# Fitting a helical minibinder to a sulfur carrier protein

The surface this binder covers on the molybdopterin synthase sulfur carrier subunit, from the leotiomyceta fungi, is a largely nonpolar patch of strands and loops that leads into the C-terminal tail. The binder, a miniprotein of 64 residues, lays two helices across it.

Target sequence: MASKKAPTGHFSILYFAAASTFTGKTSEHLPAPIKACDLFDTLEDRYPGIKGKVLASCAVTVDLEYIDINEGDAADLERVIQEGDEVAIIPPVSSG

Starting binder sequence: SELDEILEELKPVIEYYEKRGKAEEIYKIVLRMLLERFSKEEVLEVLEKRPDDFGELAEYLKNQ

At the start, binder helix 1 runs from Ile6 and Leu10, beside the target's tail, to Val13, Tyr16 and Tyr17, over the strands. Helix 2 sets Lys22, Glu25 and Ile29 against target Leu64, and returns to the tail with Met33, Leu34 and Arg37.

All structures here are model-generated, and their effects on binding are predicted rather than measured. Each variant is compared with the parent sequence, the best design so far, and its changes are carried forward only if it improves on that parent.

## Ile6→Leu and Leu10→Phe

Is the variant with Ile6→Leu and Leu10→Phe worse at binding than the parent sequence?

Prediction: Yes, it is worse. In helix 1, Leu6 meets target Val93 just as isoleucine does. Phe10 keeps the contact with target Pro91 and adds Ile90 and Val93, so the contacts alone do not explain the decline.

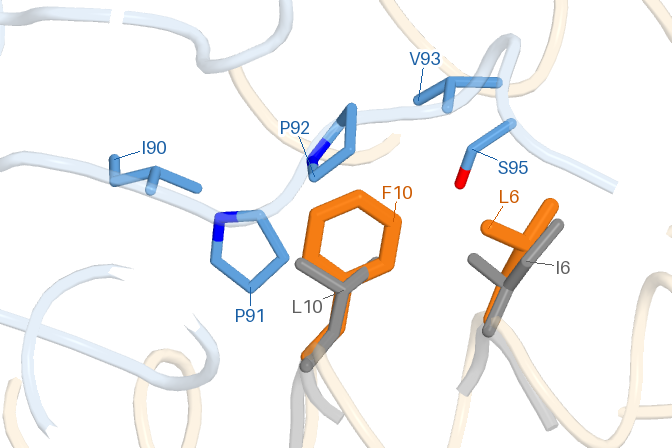
Ile6→Leu and Leu10→Phe near target Ile90, Pro91 and Val93, with old side chains gray, new ones orange and target residues blue. Throughout, dashed lines are the polar contacts of just the one model drawn; the description keeps to bonds found in a majority of the models.

## Tyr16→His and Arg37→Val

Is binding better after Tyr16→His and Arg37→Val, or not?

Prediction: Better, yes. His16 stays against target Leu14 and Phe16, giving up tyrosine's contact with Ala2 and hydrogen bond to Glu86. Val37 loses arginine's hydrogen bond to the target Val93 backbone but lies along Val93, Ser94 and Ser95, while binder Glu2 gains a hydrogen bond to the target Gly96 backbone. A shorter side chain may let the tail settle closer, though neither change is tested alone. Both enter the parent sequence.

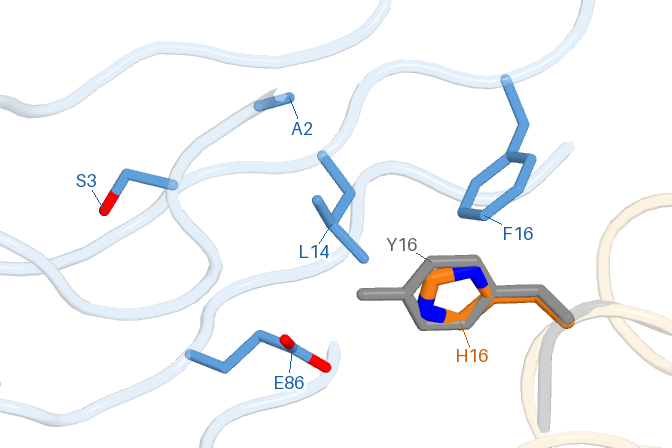
Tyr16→His near target Leu14, Phe16 and Glu86.

## Ile26→Phe

Should you prioritize Ile26→Phe when choosing which binders to make?

Prediction: No, deprioritize it; modelled binding falls sharply. Ile26 in helix 2 only grazes target Leu64, whereas phenylalanine presses on Leu64 and Ile90. Meanwhile, binder Met33 loses target Ile90 and binder Phe38 loses target Val93. The ring probably takes up room that the rest of the helix needs to sit well.

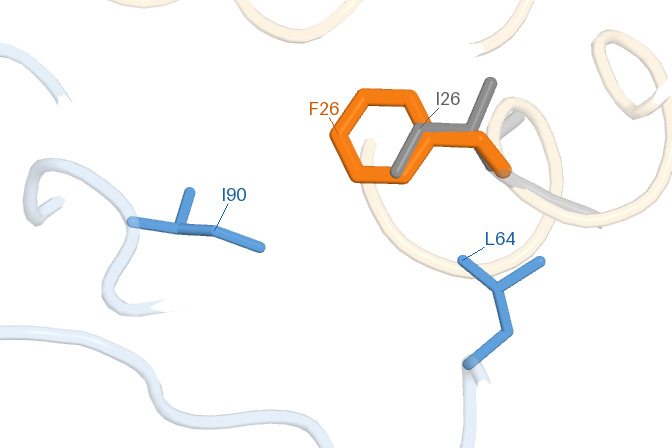
Ile26→Phe near target Leu64 and Ile90.

## Lys22→Met and Ile29→Asn

How do Lys22→Met and Ile29→Asn alter the interaction with the target?

Prediction: The interaction is greatly diminished. In the parent sequence, both helix 2 residues rest on target Leu64, and Ile29 also meets target Thr61. The variant cannot be placed reliably. Burying a polar amide in place of isoleucine is a plausible cost, but the methionine may contribute.

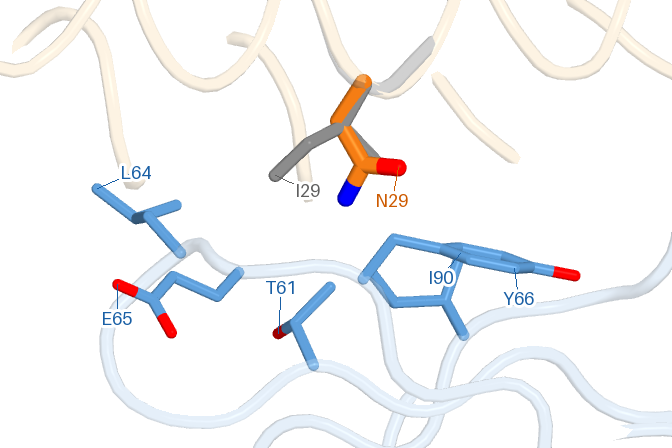
Ile29→Asn, overlaid on the parent's pose, near target Thr61, Leu64 and Tyr66.

## Val13→Ser and Arg20→Ser

Does the variant with Val13→Ser and Arg20→Ser bind worse than the parent sequence?

Prediction: Yes, far worse. In helix 1, Val13 sits against target Phe16 and Ile90, and Arg20 forms a salt bridge with target Glu86. Serine supplies neither the nonpolar surface nor the charge, which may be why no dependable binding arrangement emerges.

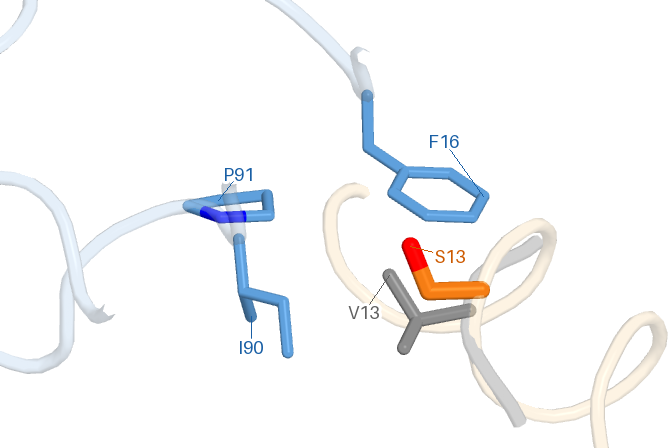
Val13→Ser, overlaid on the parent's pose, near target Phe16, Ile90 and Pro91.

## Lys22→Ile and Val37→Ile

Is binding better after Lys22→Ile and Val37→Ile, or not?

Prediction: It is not; it is much worse. Ile22 scarcely reaches target Leu64, which the longer lysine lies against. Ile37 keeps target Val93 but lets go of Ser94 and Ser95. Binder Glu2, Met33 and Phe38 also lose contacts, suggesting that one or both changes disturb the wider fit.

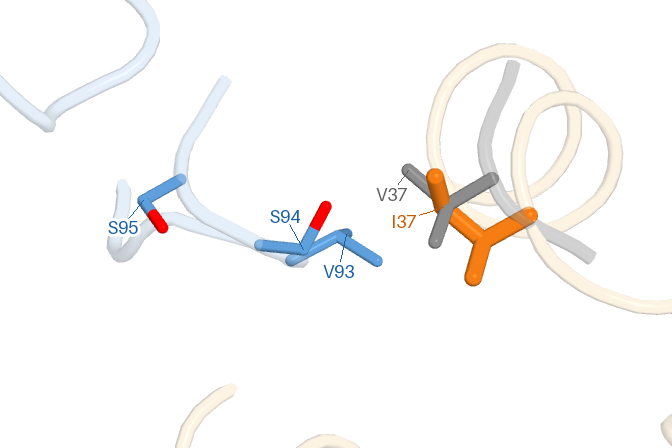
Val37→Ile near target Val93, Ser94 and Ser95.

## Glu9→Ile and Pro12→Ile

Should Glu9→Ile with Pro12→Ile be a priority?

Prediction: No; expected binding falls. In helix 1, position 9 still meets target Pro91 and position 12 still only brushes target Phe16. Binder Val13 even gains target Pro91. The isoleucines find no new partners, and the contacts give no clear reason for the loss.

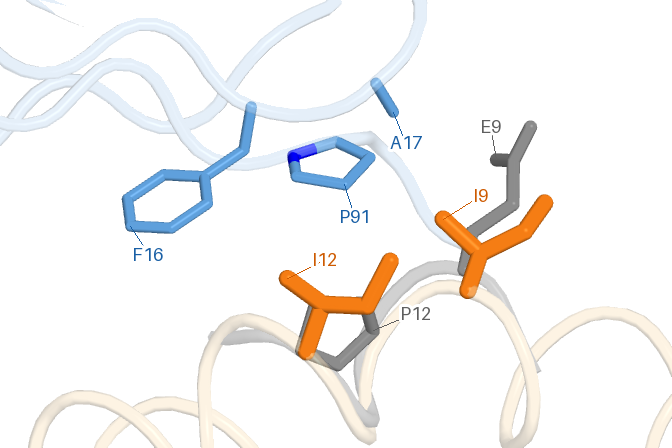
Glu9→Ile and Pro12→Ile near target Phe16, Ala17 and Pro91.

## Leu10→Gln and Leu34→Phe

What do Leu10→Gln and Leu34→Phe do to the interaction?

Prediction: It is diminished. Gln10 trades leucine's nonpolar contact with target Pro91 for a hydrogen bond to its backbone. Phe34 meets target Val93 as leucine does, but binder Met33 loses target Ile90. The new bond may not repay the cost of stripping water from glutamine, or the ring may displace its neighbor.

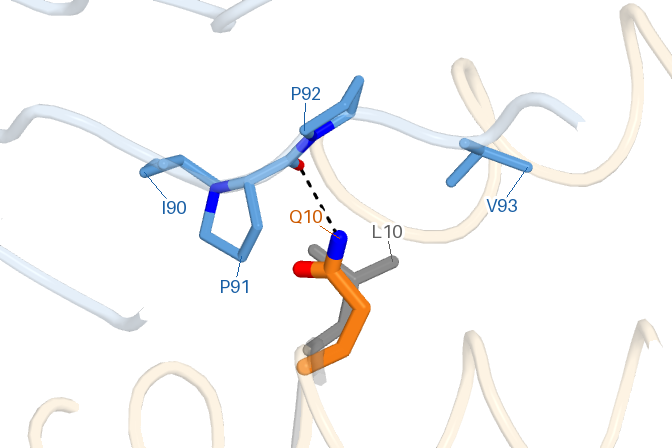
Leu10→Gln near target Ile90, Pro91 and Val93.

## Glu2→Tyr and Val37→Asp

Is the variant with Glu2→Tyr and Val37→Asp a worse binder than the parent sequence?

Prediction: Yes, it is worse. Binder Glu2 touches target Ser95 and hydrogen-bonds to the Gly96 backbone, while tyrosine finds no lasting partner. Asp37 keeps target Ser94 but loses Val93 and Ser95. Both changes appear to loosen the hold on the tail.

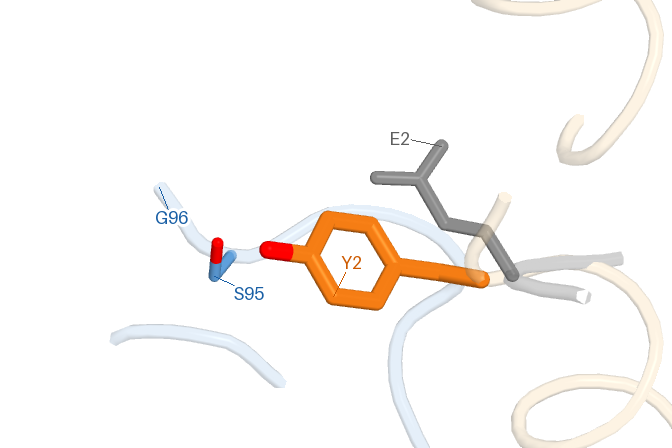
Glu2→Tyr near target Ser95 and Gly96.

## Met33→Phe

Is binding better after Met33→Phe, or not?

Prediction: No, it is worse. Met33 in helix 2 reaches target Ala59, Ile90 and Val93. Phenylalanine exchanges Ile90 for target Tyr66, and binder Phe38 loses target Val93. Both side chains are nonpolar, so shape is the likely issue: methionine can bend into spaces that a rigid ring cannot.

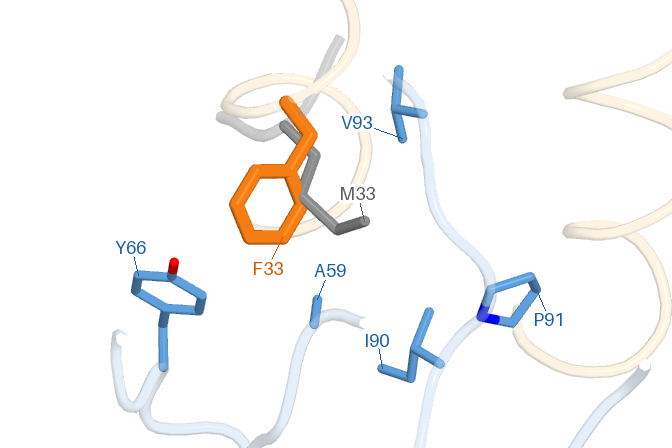
Met33→Phe near target Ala59, Tyr66, Ile90 and Val93.

## Tyr17→Ile and Met33→Asp

Should you prioritize Tyr17→Ile with Met33→Asp?

Prediction: No, deprioritize it; computed binding falls steeply. The variant has no trustworthy placement. Isoleucine cannot reproduce Tyr17's hydrogen bond to target Glu86 and may miss Leu64. Aspartate would bring a charge to the nonpolar target residues around binder position 33, probably a heavy cost, though the two effects cannot be separated.

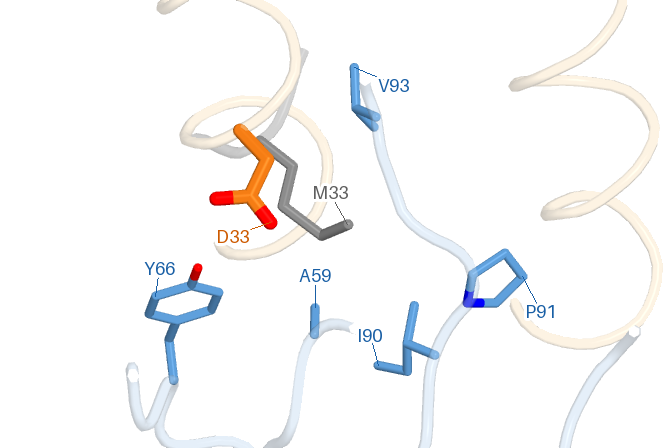
Met33→Asp, overlaid on the parent's pose, near target Ala59, Ile90 and Val93.

## Lys22→Arg and Arg32→Pro

How do Lys22→Arg and Arg32→Pro alter the interaction?

Prediction: They leave it about the same. Arg22, long and positive like lysine, stays on target Leu64. Pro32 gives up arginine's contact with target Tyr66, which now hydrogen-bonds to the binder's Ile29 backbone. Binder Glu9 and His16 gain contacts while Met33 and Phe38 lose some, perhaps balancing out. The parent sequence stays.

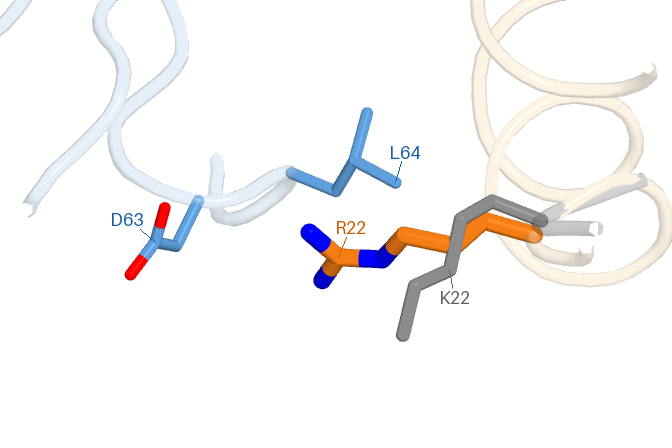
Lys22→Arg near target Asp63 and Leu64.

## Tyr17→Phe

Is the Tyr17→Phe variant worse at binding than the parent sequence?

Prediction: No, it is better. Removing the hydroxyl from this helix 1 ring costs the hydrogen bond to target Glu86, but the ring keeps target Leu64 and adds Leu14 and Phe16. Binder Val13 also gains target Pro91. Fuller nonpolar packing seems worth more here than the bond. Phe17 joins the parent sequence.

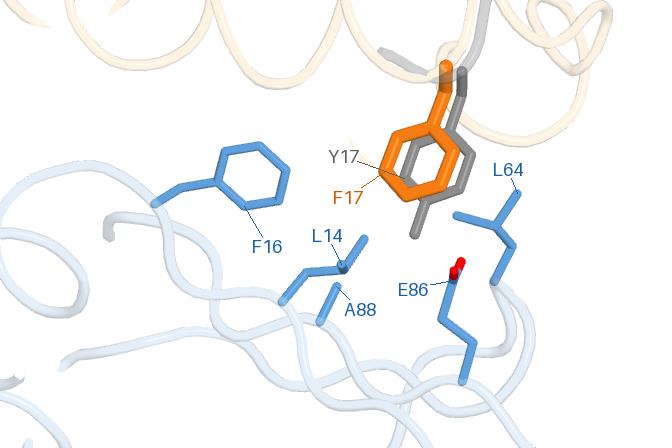
Tyr17→Phe near target Leu14, Phe16, Leu64 and Glu86.

## Glu25→Val and Met33→Phe

Is binding better after Glu25→Val and Met33→Phe, or not?

Prediction: Not better, but worse. In helix 2, Glu25 rests on target Leu64, whereas valine only skims Thr61, Leu64 and Tyr66. Phe33 keeps target Ile90 and Pro92 and adds Pro91, but loses Ala59 and Val93. The binder shifts, drawing its Glu9, Leu10 and Val13 off target Pro91. The ring is a likely contributor, given its result alone.

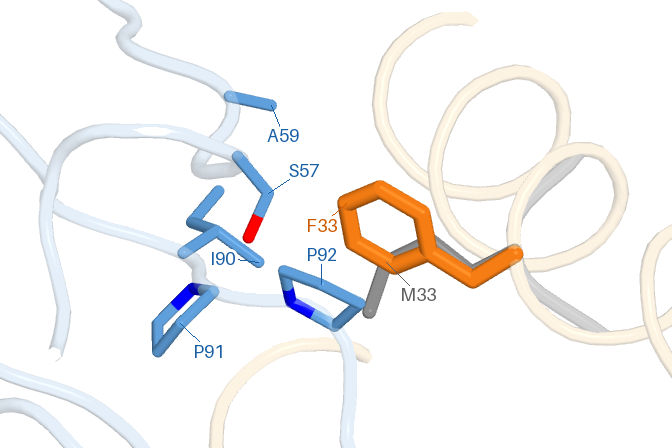
Met33→Phe, with the parent overlaid on the new pose, near target Ala59, Ile90, Pro91 and Pro92.

## Glu2→Phe and Met33→Phe

Does Glu2→Phe with Met33→Phe deserve priority?

Prediction: No; modelled binding falls a long way. Phe2 lies on target Ser94 and Ser95, where this parent's glutamate only brushes Gly96. Phe33 gains target Tyr66 but loses Ile90 and Pro92, and binder Phe38 loses target Val93. Extra contact at the edge apparently cannot rescue a poorer fit at the center.

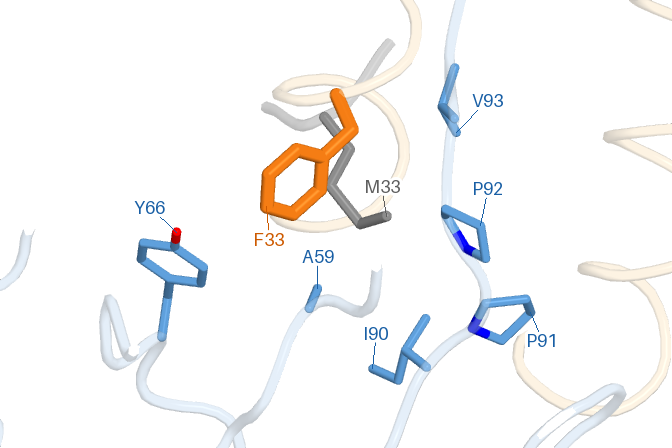
Met33→Phe near target Ala59, Tyr66, Ile90 and Pro92.

## Val13→Asp and Phe17→Trp

How is the interaction affected by Val13→Asp and Phe17→Trp?

Prediction: It is greatly diminished. Together, binder Val13 and Phe17 cover target Leu14, Phe16, Leu64, Ile90 and Pro91. The variant's position on the target is uncertain. A charge on this nonpolar patch, an oversized ring, or both could be responsible.

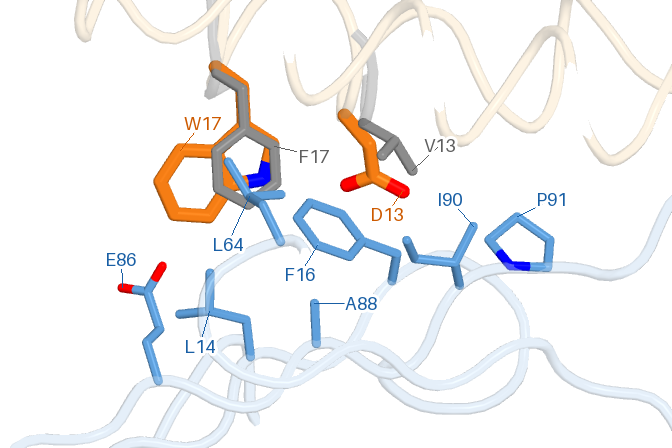
Val13→Asp and Phe17→Trp, overlaid on the parent's pose, near target Leu14, Phe16, Leu64 and Ile90.

## Leu10→Asp and Arg32→Leu

Does the variant with Leu10→Asp and Arg32→Leu bind worse than the parent sequence?

Prediction: Yes, much worse. Asp10 leaves target Pro91 for Phe16 and a hydrogen bond to the Ala17 backbone. The binder moves, and its Val13 trades target Ile90 and Pro91 for Leu14. Leu32 keeps arginine's contact with target Tyr66, so aspartate is the likelier cause, though it is not tested alone.

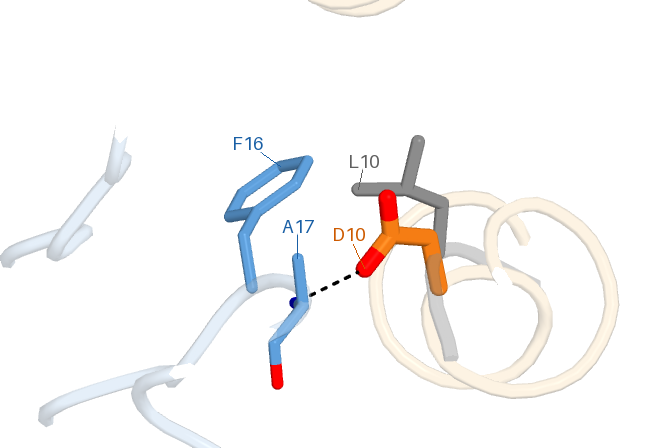
Leu10→Asp, with the parent overlaid on the new pose, near target Phe16 and Ala17.

## Leu10→Tyr and Glu25→Val

Is binding better after Leu10→Tyr and Glu25→Val, or not?

Prediction: Better, yes. Tyr10 leaves target Pro91 to lie on Pro92 and Val93, and hydrogen-bonds to the Val93 backbone. Val25 has a lighter touch on target Leu64 than glutamate does. As the binder shifts, its Glu2, Ile6 and Glu9 gain tail contacts, while Glu9 and Val13 lose target Pro91 and Phe17 loses target Leu14. A ring with a hydroxyl may suit the tail's mix of nonpolar side chains and exposed backbone, but the credit belongs to the pair. Both are kept.

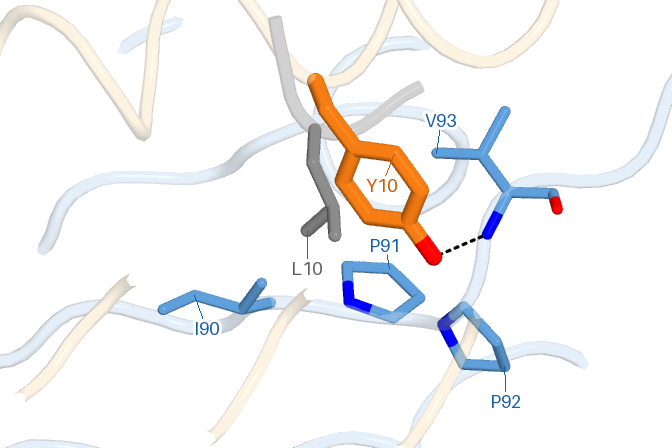
Leu10→Tyr near target Pro91, Pro92 and Val93.

## The resulting design

The best design overall carries Leu10→Tyr, Tyr16→His, Tyr17→Phe, Glu25→Val and Arg37→Val. It is predicted to bind far better than the starting binder, and its interface is modelled with confidence.

Final binder sequence: SELDEILEEYKPVIEHFEKRGKAEVIYKIVLRMLLEVFSKEEVLEVLEKRPDDFGELAEYLKNQ

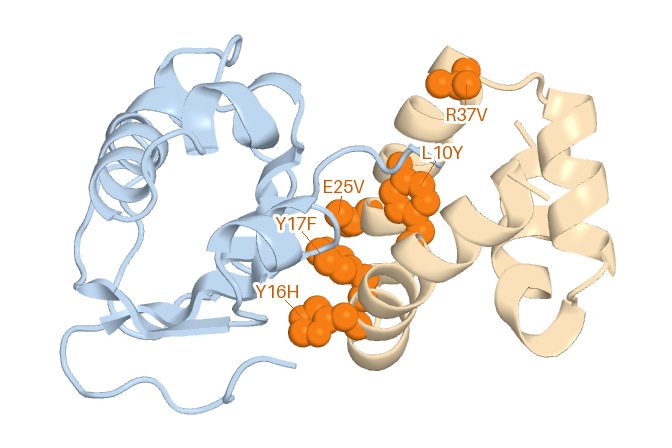
The final complex, with the target pale blue, the binder pale orange and side chains that differ from the start as orange spheres.

## What this target wants from a binder

The predictions favor a closely fitted nonpolar center. In the final design, binder Val13 covers target Phe16 and Ile90, and binder Phe17 covers target Thr61, Leu64, Ala88 and Ile90. From helix 2, Ile29 meets target Ala59, Tyr66 and Ile90, while flexible Met33 meets target Ala59, Pro91 and Pro92. Single changes give the firmest lessons: phenylalanine over tyrosine at binder position 17, and isoleucine at 26 and methionine at 33 over phenylalanine.

Around this center, the evidence comes from paired changes. It favors binder Tyr10 and Glu2, which hydrogen-bond to the target's tail, His16 beside target Phe16 and Glu86, a small valine at 37, and a long lysine or arginine at 22 against target Leu64.

The predictions argue against small polar or acidic residues at binder positions 13, 29 and 33, since every variant carrying one fares far worse. They also discourage adding bulk merely to gain contacts, because a larger side chain can cost its neighbors their fit.